How does a small protein grip a surface that is part oily and part charged? Our target, an isochorismatase family cysteine hydrolase from Alphaproteobacteria, poses that problem: its prolines, valines and leucines lie among lysines, an arginine and acidic residues. A binder must cover the former without stranding the latter away from water.

Target sequence: METAAFSKNTLHLVIDMQRLFAEETVWYTPSMADILPNVLKLCKARPQETLYARFIVPQNAGAATGRWKTYYERWSSVTRDAIDPAMLDLMVPLVGLADESNTIDKATYSIFGSPGFDERLKASGVDTLIFSGVETDVCVYASVLDAVDAGYRVILAIDALTSSDQAAHDAVMTHLAPRLSEQVETLSTQAILNLWRDEAV

The starting design, a 74-residue helical minibinder: MRELTPAEKPYERHKEDIAGLSEEEKEAIRQIFKNGDKEGMREVTRKAEERFGPDEAIYFIMALHQYFVHLDKR

Structure prediction before any mutation:
Amino acid sequence: METAAFSKNTLHLVIDMQRLFAEETVWYTPSMADILPNVLKLCKARPQETLYARFIVPQNAGAATGRWKTYYERWSSVTRDAIDPAMLDLMVPLVGLADESNTIDKATYSIFGSPGFDERLKASGVDTLIFSGVETDVCVYASVLDAVDAGYRVILAIDALTSSDQAAHDAVMTHLAPRLSEQVETLSTQAILNLWRDEAV
Amino acid sequence: MRELTPAEKPYERHKEDIAGLSEEEKEAIRQIFKNGDKEGMREVTRKAEERFGPDEAIYFIMALHQYFVHLDKR
Repeated sequence: METAAFSKNTLHLVIDMQRLFAEETVWYTPSMADILPNVLKLCKARPQETLYARFIVPQNAGAATGRWKTYYERWSSVTRDAIDPAMLDLMVPLVGLADESNTIDKATYSIFGSPGFDERLKASGVDTLIFSGVETDVCVYASVLDAVDAGYRVILAIDALTSSDQAAHDAVMTHLAPRLSEQVETLSTQAILNLWRDEAV
Repeated sequence: MRELTPAEKPYERHKEDIAGLSEEEKEAIRQIFKNGDKEGMREVTRKAEERFGPDEAIYFIMALHQYFVHLDKR
């Protein structure tokens, strides 16, 4: 099975690599530290082709809509009323790489829930999306399905993705993503770096 | 001590480099990690890349993260 080189119209999407999930909150996901070196390698290789998604919790449960209200009644300790605002920032090793121009805030699991996101990428001629970050089975996979629906070539950076639920991560990588083999490819960080060249034809 | 995770392995190989920082440098870096200081983190990264080269600087930065976020309880 042949893996094509990436075009210059490729973006790396870093999903929700935030202090809220990386530091000791009720949503602490310790395995984020395991993938961080590979996330950093990808970010530093192509800083101009990297976007950072942030999951932005509501002010409180009352500010949330529909079933999100019930959700944040249970998780009230991670609403903006309850947390240090700095917990919404990217992990400190990443924070210097991001600014307003390359950061996408969302209140949804999928990055495509951010208004105008698909239009922005299509206007720039982007055709390929490389995903890293968390959680493989939630925000990442929701975004992957939207990317597939929108016609993108999707690359899962297998050693730069994780979840607090290892079995759910494994289910995505071994059972769900392979069902989409024409649209979704799974590659290591090193394979991505080898395929992602500035002088692609 | 349990087997180190991949993130903890960079701490082990850089713990002497962290211990060798002055108390002033440690305090400055501690505040960078506490506050999420973008400009401070850019400067820490630049210095690490000068000292270790770009590839190894990643592991030094991870060692700083493990130390100042999880191990250093000041």

All structures and binding effects here are model predictions, not experimental findings.

## Position 71

What consequence does L71I have for binding? Essentially none is predicted. Neither isomer, here on binder helix 4, makes steady contact with the target, so the starting sequence remains our working design.

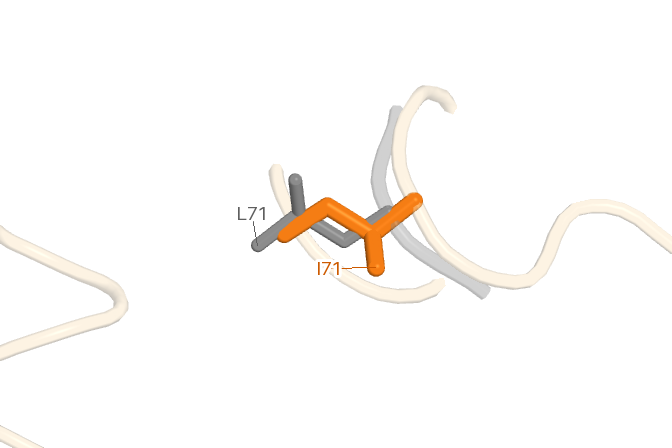
L71I has no target residue near enough to draw; close-ups show old side chains gray, new ones orange and target residues blue. In every panel, a dashed line is a polar contact in that particular model; the discussion ignores those that don't recur across predictions.

## Position 65

What happens when the binder carries H65L? Predicted binding improves. On helix 4, histidine lay against target M91 and P93. Leucine keeps the P93 contact, and binder M41 now reaches that proline too. A nonpolar side chain plausibly suits this oily patch better than a polar ring. H65L enters the working design.

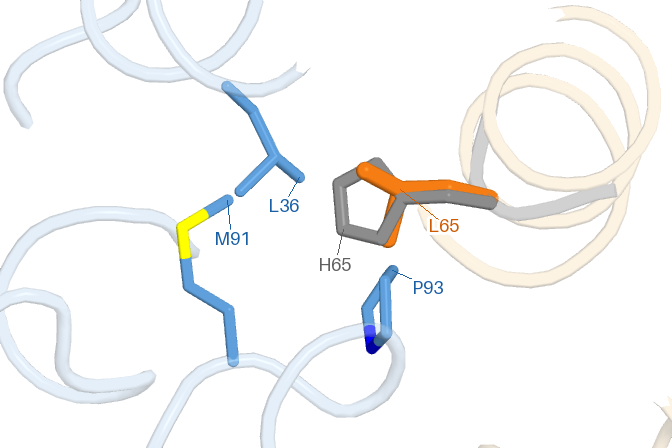
H65L with target L36, M91 and P93.

## Position 38

Is the K38E mutant predicted to bind more strongly? No, far more weakly. The helix 3 lysine rested on target V95 and hydrogen-bonded to the backbone of target A98; with glutamate, no reliable binding arrangement emerges. A carboxylate cannot donate that bond, and nearby target D99 may repel it.

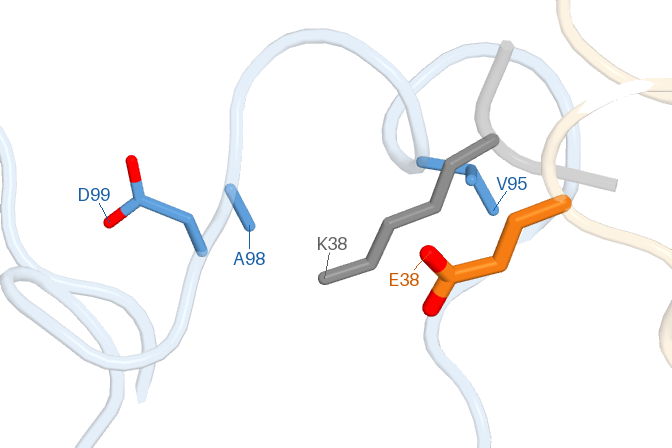
K38E with target V95, A98 and D99.

## Positions 38 and 49

Is K38R+E49Q expected to increase affinity? No, a large decrease is expected, and the binder's placement becomes uncertain. Both mutations lie on helix 3. Arginine preserves the positive charge near target A98, whereas glutamine removes the charge that formed a salt bridge with target K44. This mutant alone cannot apportion the blame.

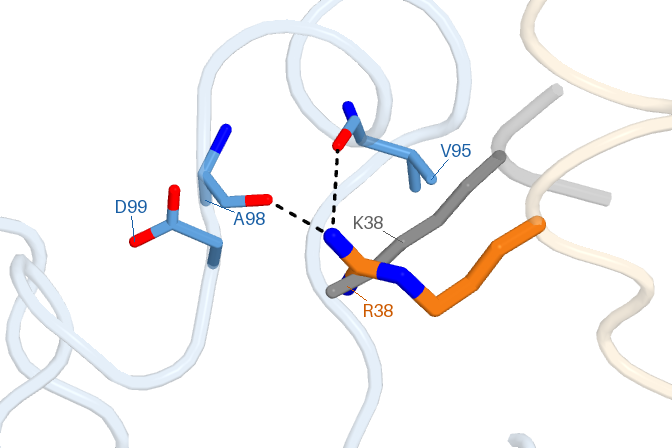
K38R with target V95, A98 and D99.

## Positions 34 and 37

Suppose someone claims that K34I+D37N makes a better binder. Should we agree? No, it is predicted to be much worse. Binder position 34, on helix 2, loses its backbone hydrogen bond to target R19, and loop position 37 stops grazing target V95. The binder shifts, gaining contacts near its N-terminus with target P30 and D34 but losing several with target P93 and A98. Either mutation could be responsible.

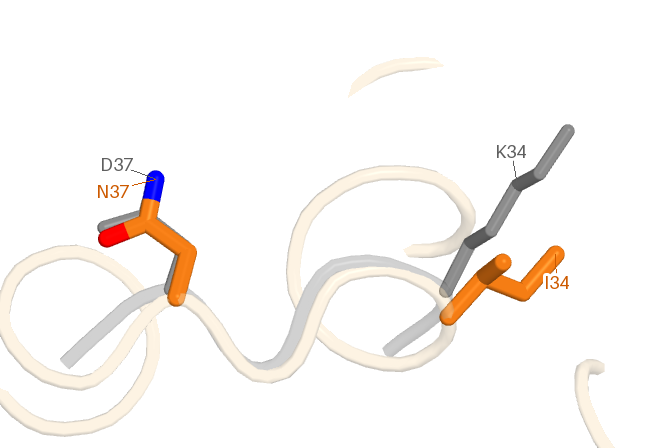
K34I+D37N, with the old binder laid onto the new pose and no target residue near enough to draw.

## Position 58

What does I58R do to binding? It weakens it greatly in the model, leaving no convincing complex. The helix 4 isoleucine nestled against target P37, L40 and K41. Arginine would bring a positive charge into a nonpolar contact flanked by target lysines, a likely mismatch.

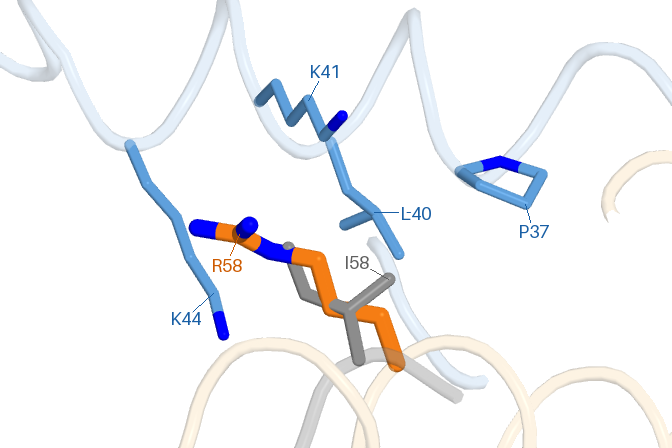
I58R with target P37, L40, K41 and K44.

## Positions 42 and 62

What happens with R42T+M62W? Predicted binding deteriorates sharply, and no dependable pose is found. Binder R42, on helix 3, hydrogen-bonded to the backbone of target G96, while binder M62, on helix 4, covered target L36 and P37. Threonine may be too short, tryptophan too bulky, or both.

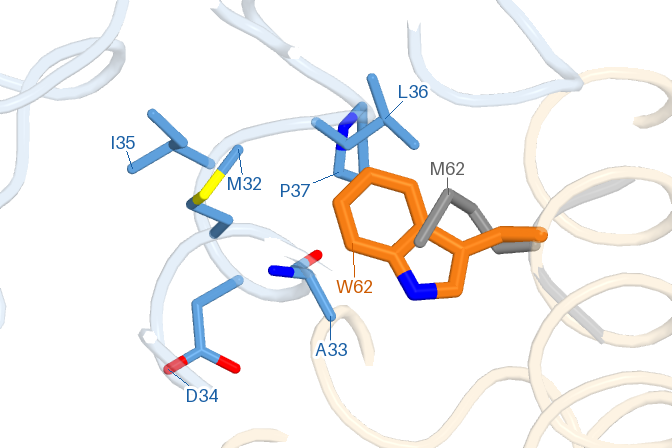
M62W laid onto the earlier pose, with target residues M32 through P37.

## Positions 34 and 49

Is K34R+E49L predicted to bind more strongly? No, it appears far weaker, with no trustworthy docking. Arginine retains the backbone that bonded to target R19, but leucine cannot form the salt bridge to target K44. Both mutants lacking binder E49 have fared badly, which is suggestive, though each carried a second mutation.

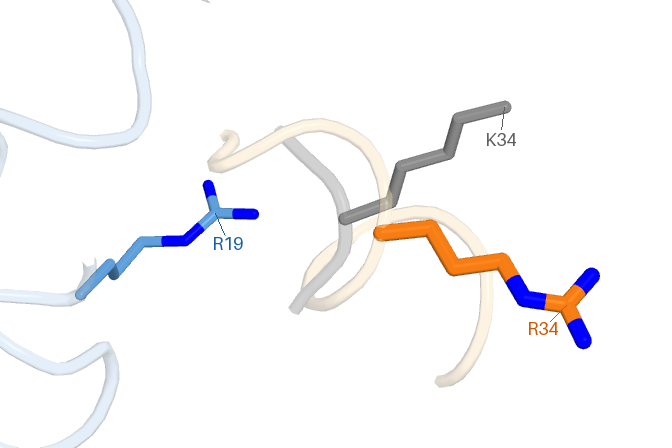
K34R with target R19.

## Position 59

Should we expect Y59D to raise affinity? No, a decrease is expected. The helix 4 tyrosine leaned on target P37 and hydrogen-bonded to target K41. Aspartate holds neither, and the binder sits differently. An acid near a lysine sounds attractive, but the ring's reach and surface apparently matter more.

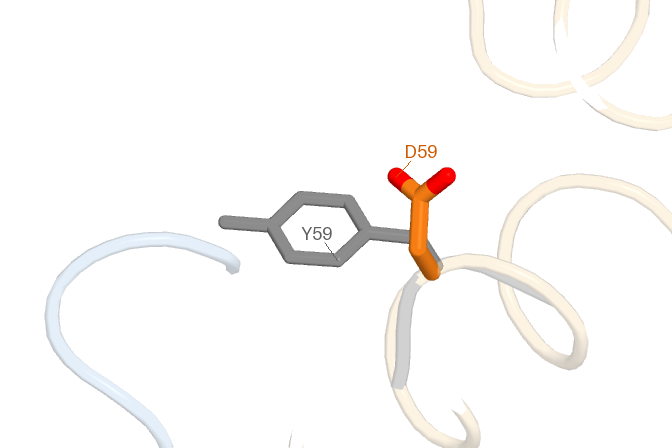
Y59D, with the old binder laid onto the new pose and no target residue near enough to draw.

## Position 33

Would you agree that F33N makes a better binder? The prediction disagrees: it is much worse, and the complex is poorly defined. The helix 2 phenylalanine covered target V92 and P93 while its backbone bonded to target R19. Small, polar asparagine probably cannot replace that hydrophobic cover.

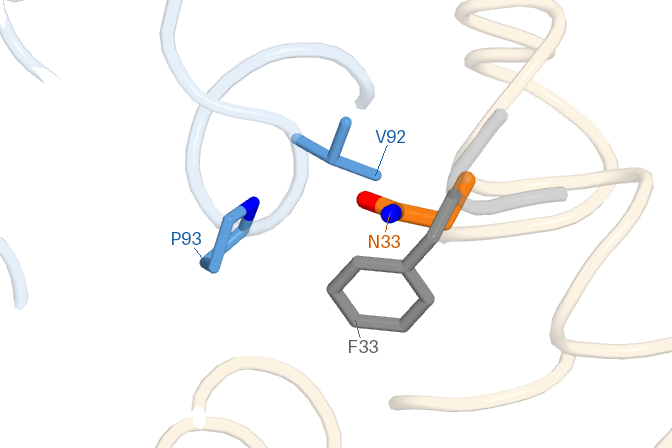
F33N laid onto the earlier pose, with target V92 and P93.

## Position 69

What consequence does V69L have? Computed binding becomes far weaker, with no credible placement of the binder. The helix 4 valine touched target E23. Leucine may crowd that spot, but one lost contact hardly explains so large an effect.

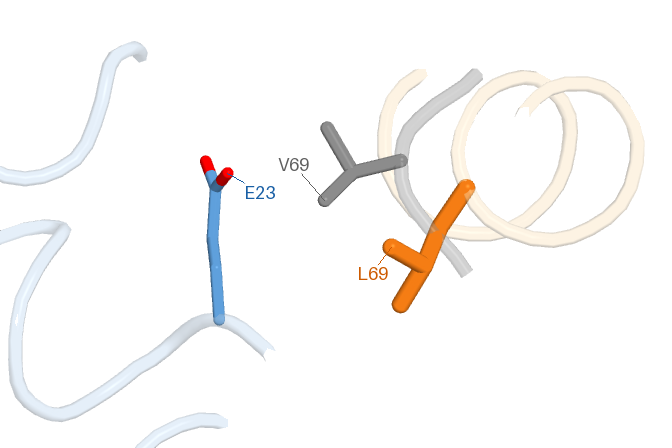
V69L laid onto the earlier pose, with target E23.

## Position 38 again

What happens when the binder carries K38R alone? Predicted binding stays about level, so we keep lysine. Arginine hydrogen-bonds to the backbones of target V95 and A98, suggesting that either long, positive donor serves. The loss with K38R+E49Q therefore points to E49Q, alone or in combination.

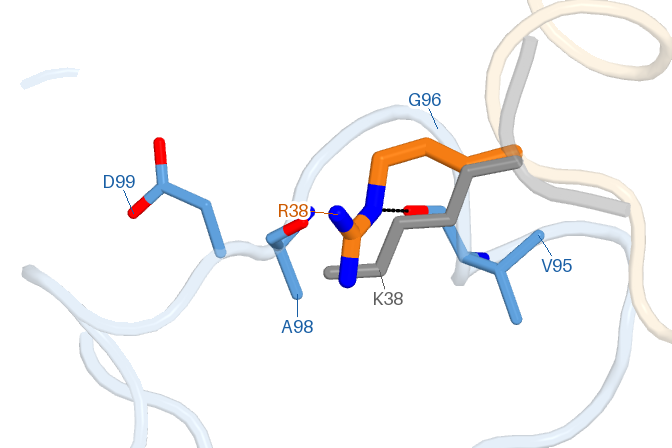
K38R with target V95, G96, A98 and D99.

## Positions 10 and 34

Is P10I+K34R predicted to bind more strongly? Yes, it appears to. On helix 1, proline had no steady target contact, and isoleucine just brushes target P37. Binder R34 keeps the backbone bond to target R19, while binder A7 gains contact with target A33 and a backbone hydrogen bond to target D34. Removing proline may let helix 1 settle, though we cannot credit either mutation separately. Both join the working design.

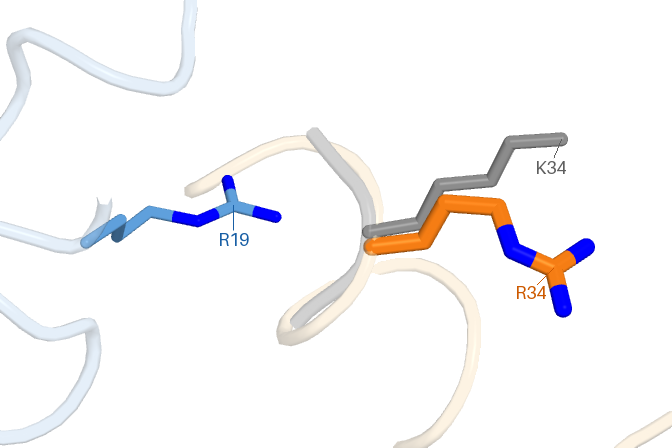
K34R with target R19.

## Position 62

Is M62A expected to increase affinity? Yes, an increase is expected. Methionine touched target A33, L36 and P37; alanine touches only P37. Yet binder A7, I10 and L65 gain contacts with target D34, P37 and M91, respectively, although binder M41 leaves target V95. A smaller side chain may let its neighbours approach more closely. We carry M62A forward.

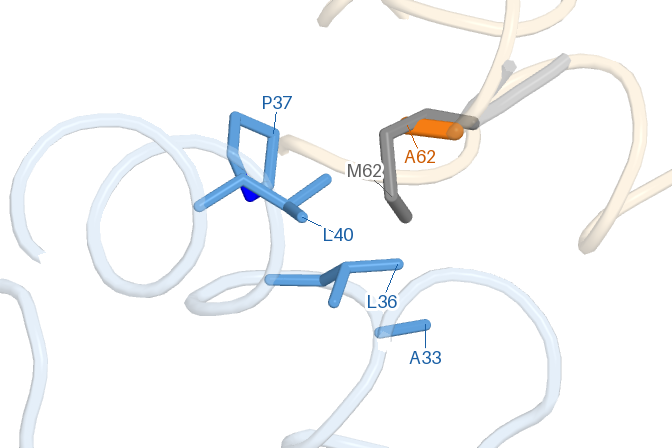
M62A with target A33, L36, P37 and L40.

## Position 62 again

Someone proposes that A62L binds better still. Do we agree? No, it is modelled as far worse. Leucine meets target A33 instead of P37, binder Y59 stops resting against target K41, and binder L65 loses target M91. The branched side chain seems to act as a wedge, perhaps less able to bend aside than methionine was.

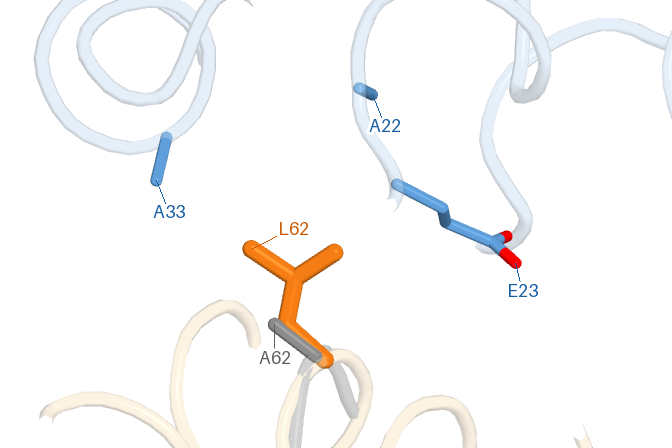
A62L, with the old binder laid onto the new pose, and target A22, E23 and A33.

## Position 7

How does A7K affect binding? It becomes weaker in the prediction. The helix 1 alanine fitted against target A33 and D34, with its backbone bonded to D34. Lysine loses these contacts and only skims target Y28. Close approach apparently counts for more than offering the aspartate an opposite charge.

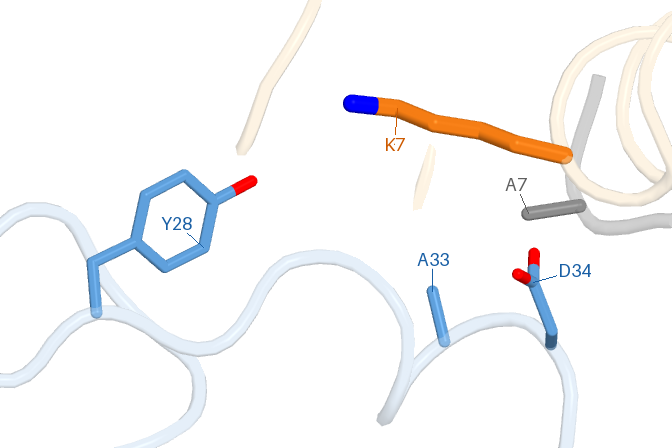
A7K with target Y28, A33 and D34.

## Positions 33 and 58

What happens with F33I+I58L? Predicted binding deteriorates. Binder L58 retains the contacts with target P37, L40, K41 and K44. Binder I33, however, loses target R19 and P93 and scarcely reaches V92. Helix 1 also rearranges: binder P6 and I10 find new partners while binder A7 loses its hold. The missing aromatic ring is the likelier cause, though it is not isolated here.

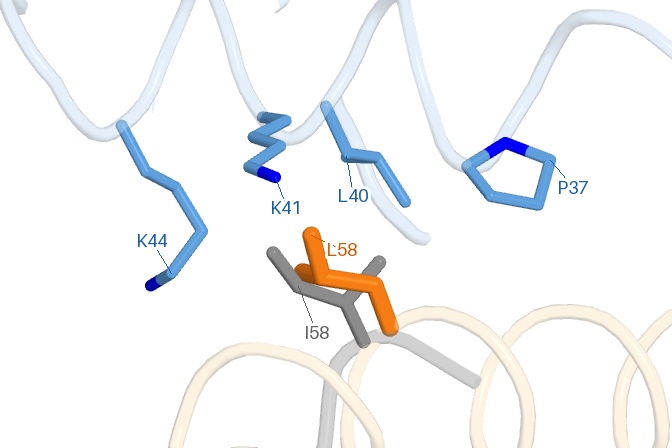
I58L with target P37, L40, K41 and K44.

## What this target wants

The best design carries P10I+K34R+M62A+H65L and is predicted to bind far better than the start, with a confidently modelled interface.

Final sequence: MRELTPAEKIYERHKEDIAGLSEEEKEAIRQIFRNGDKEGMREVTRKAEERFGPDEAIYFIAALLQYFVHLDKR

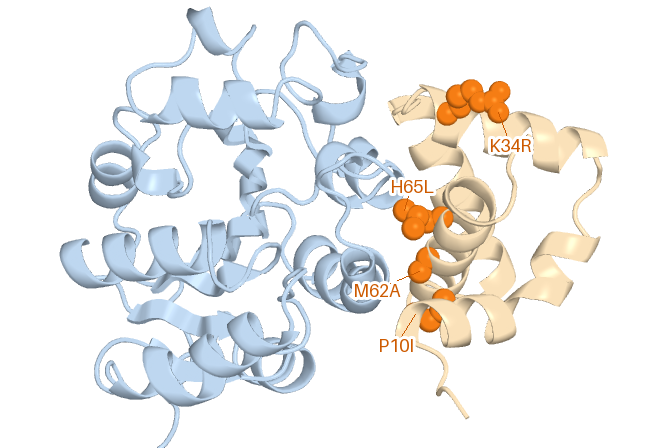
The final complex, with the target pale blue, the binder pale orange and side chains that differ from the start as orange spheres.

The predictions favor nonpolar cover over two patches. Around target M91, V92 and P93, that means an aromatic binder F33 and leucine at 65, supported by binder M41 and I61. Around target P37, it means a hydrophobic residue at binder position 58 and tyrosine at 59, with I10 alongside. Small side chains are preferred at binder positions 7 and 62, and valine over leucine at 69.

At the rim, they favor lysine or arginine at binder position 38 for the backbone of target A98. Less certainly, they favor keeping binder E49 opposite target K44, binder R42 beside target G96, and lysine or arginine at binder position 34, whose backbone meets target R19. What the predictions suggest avoiding is charged or small polar residues on the oily patches, an acid at binder position 38, and extra bulk where the two proteins draw close.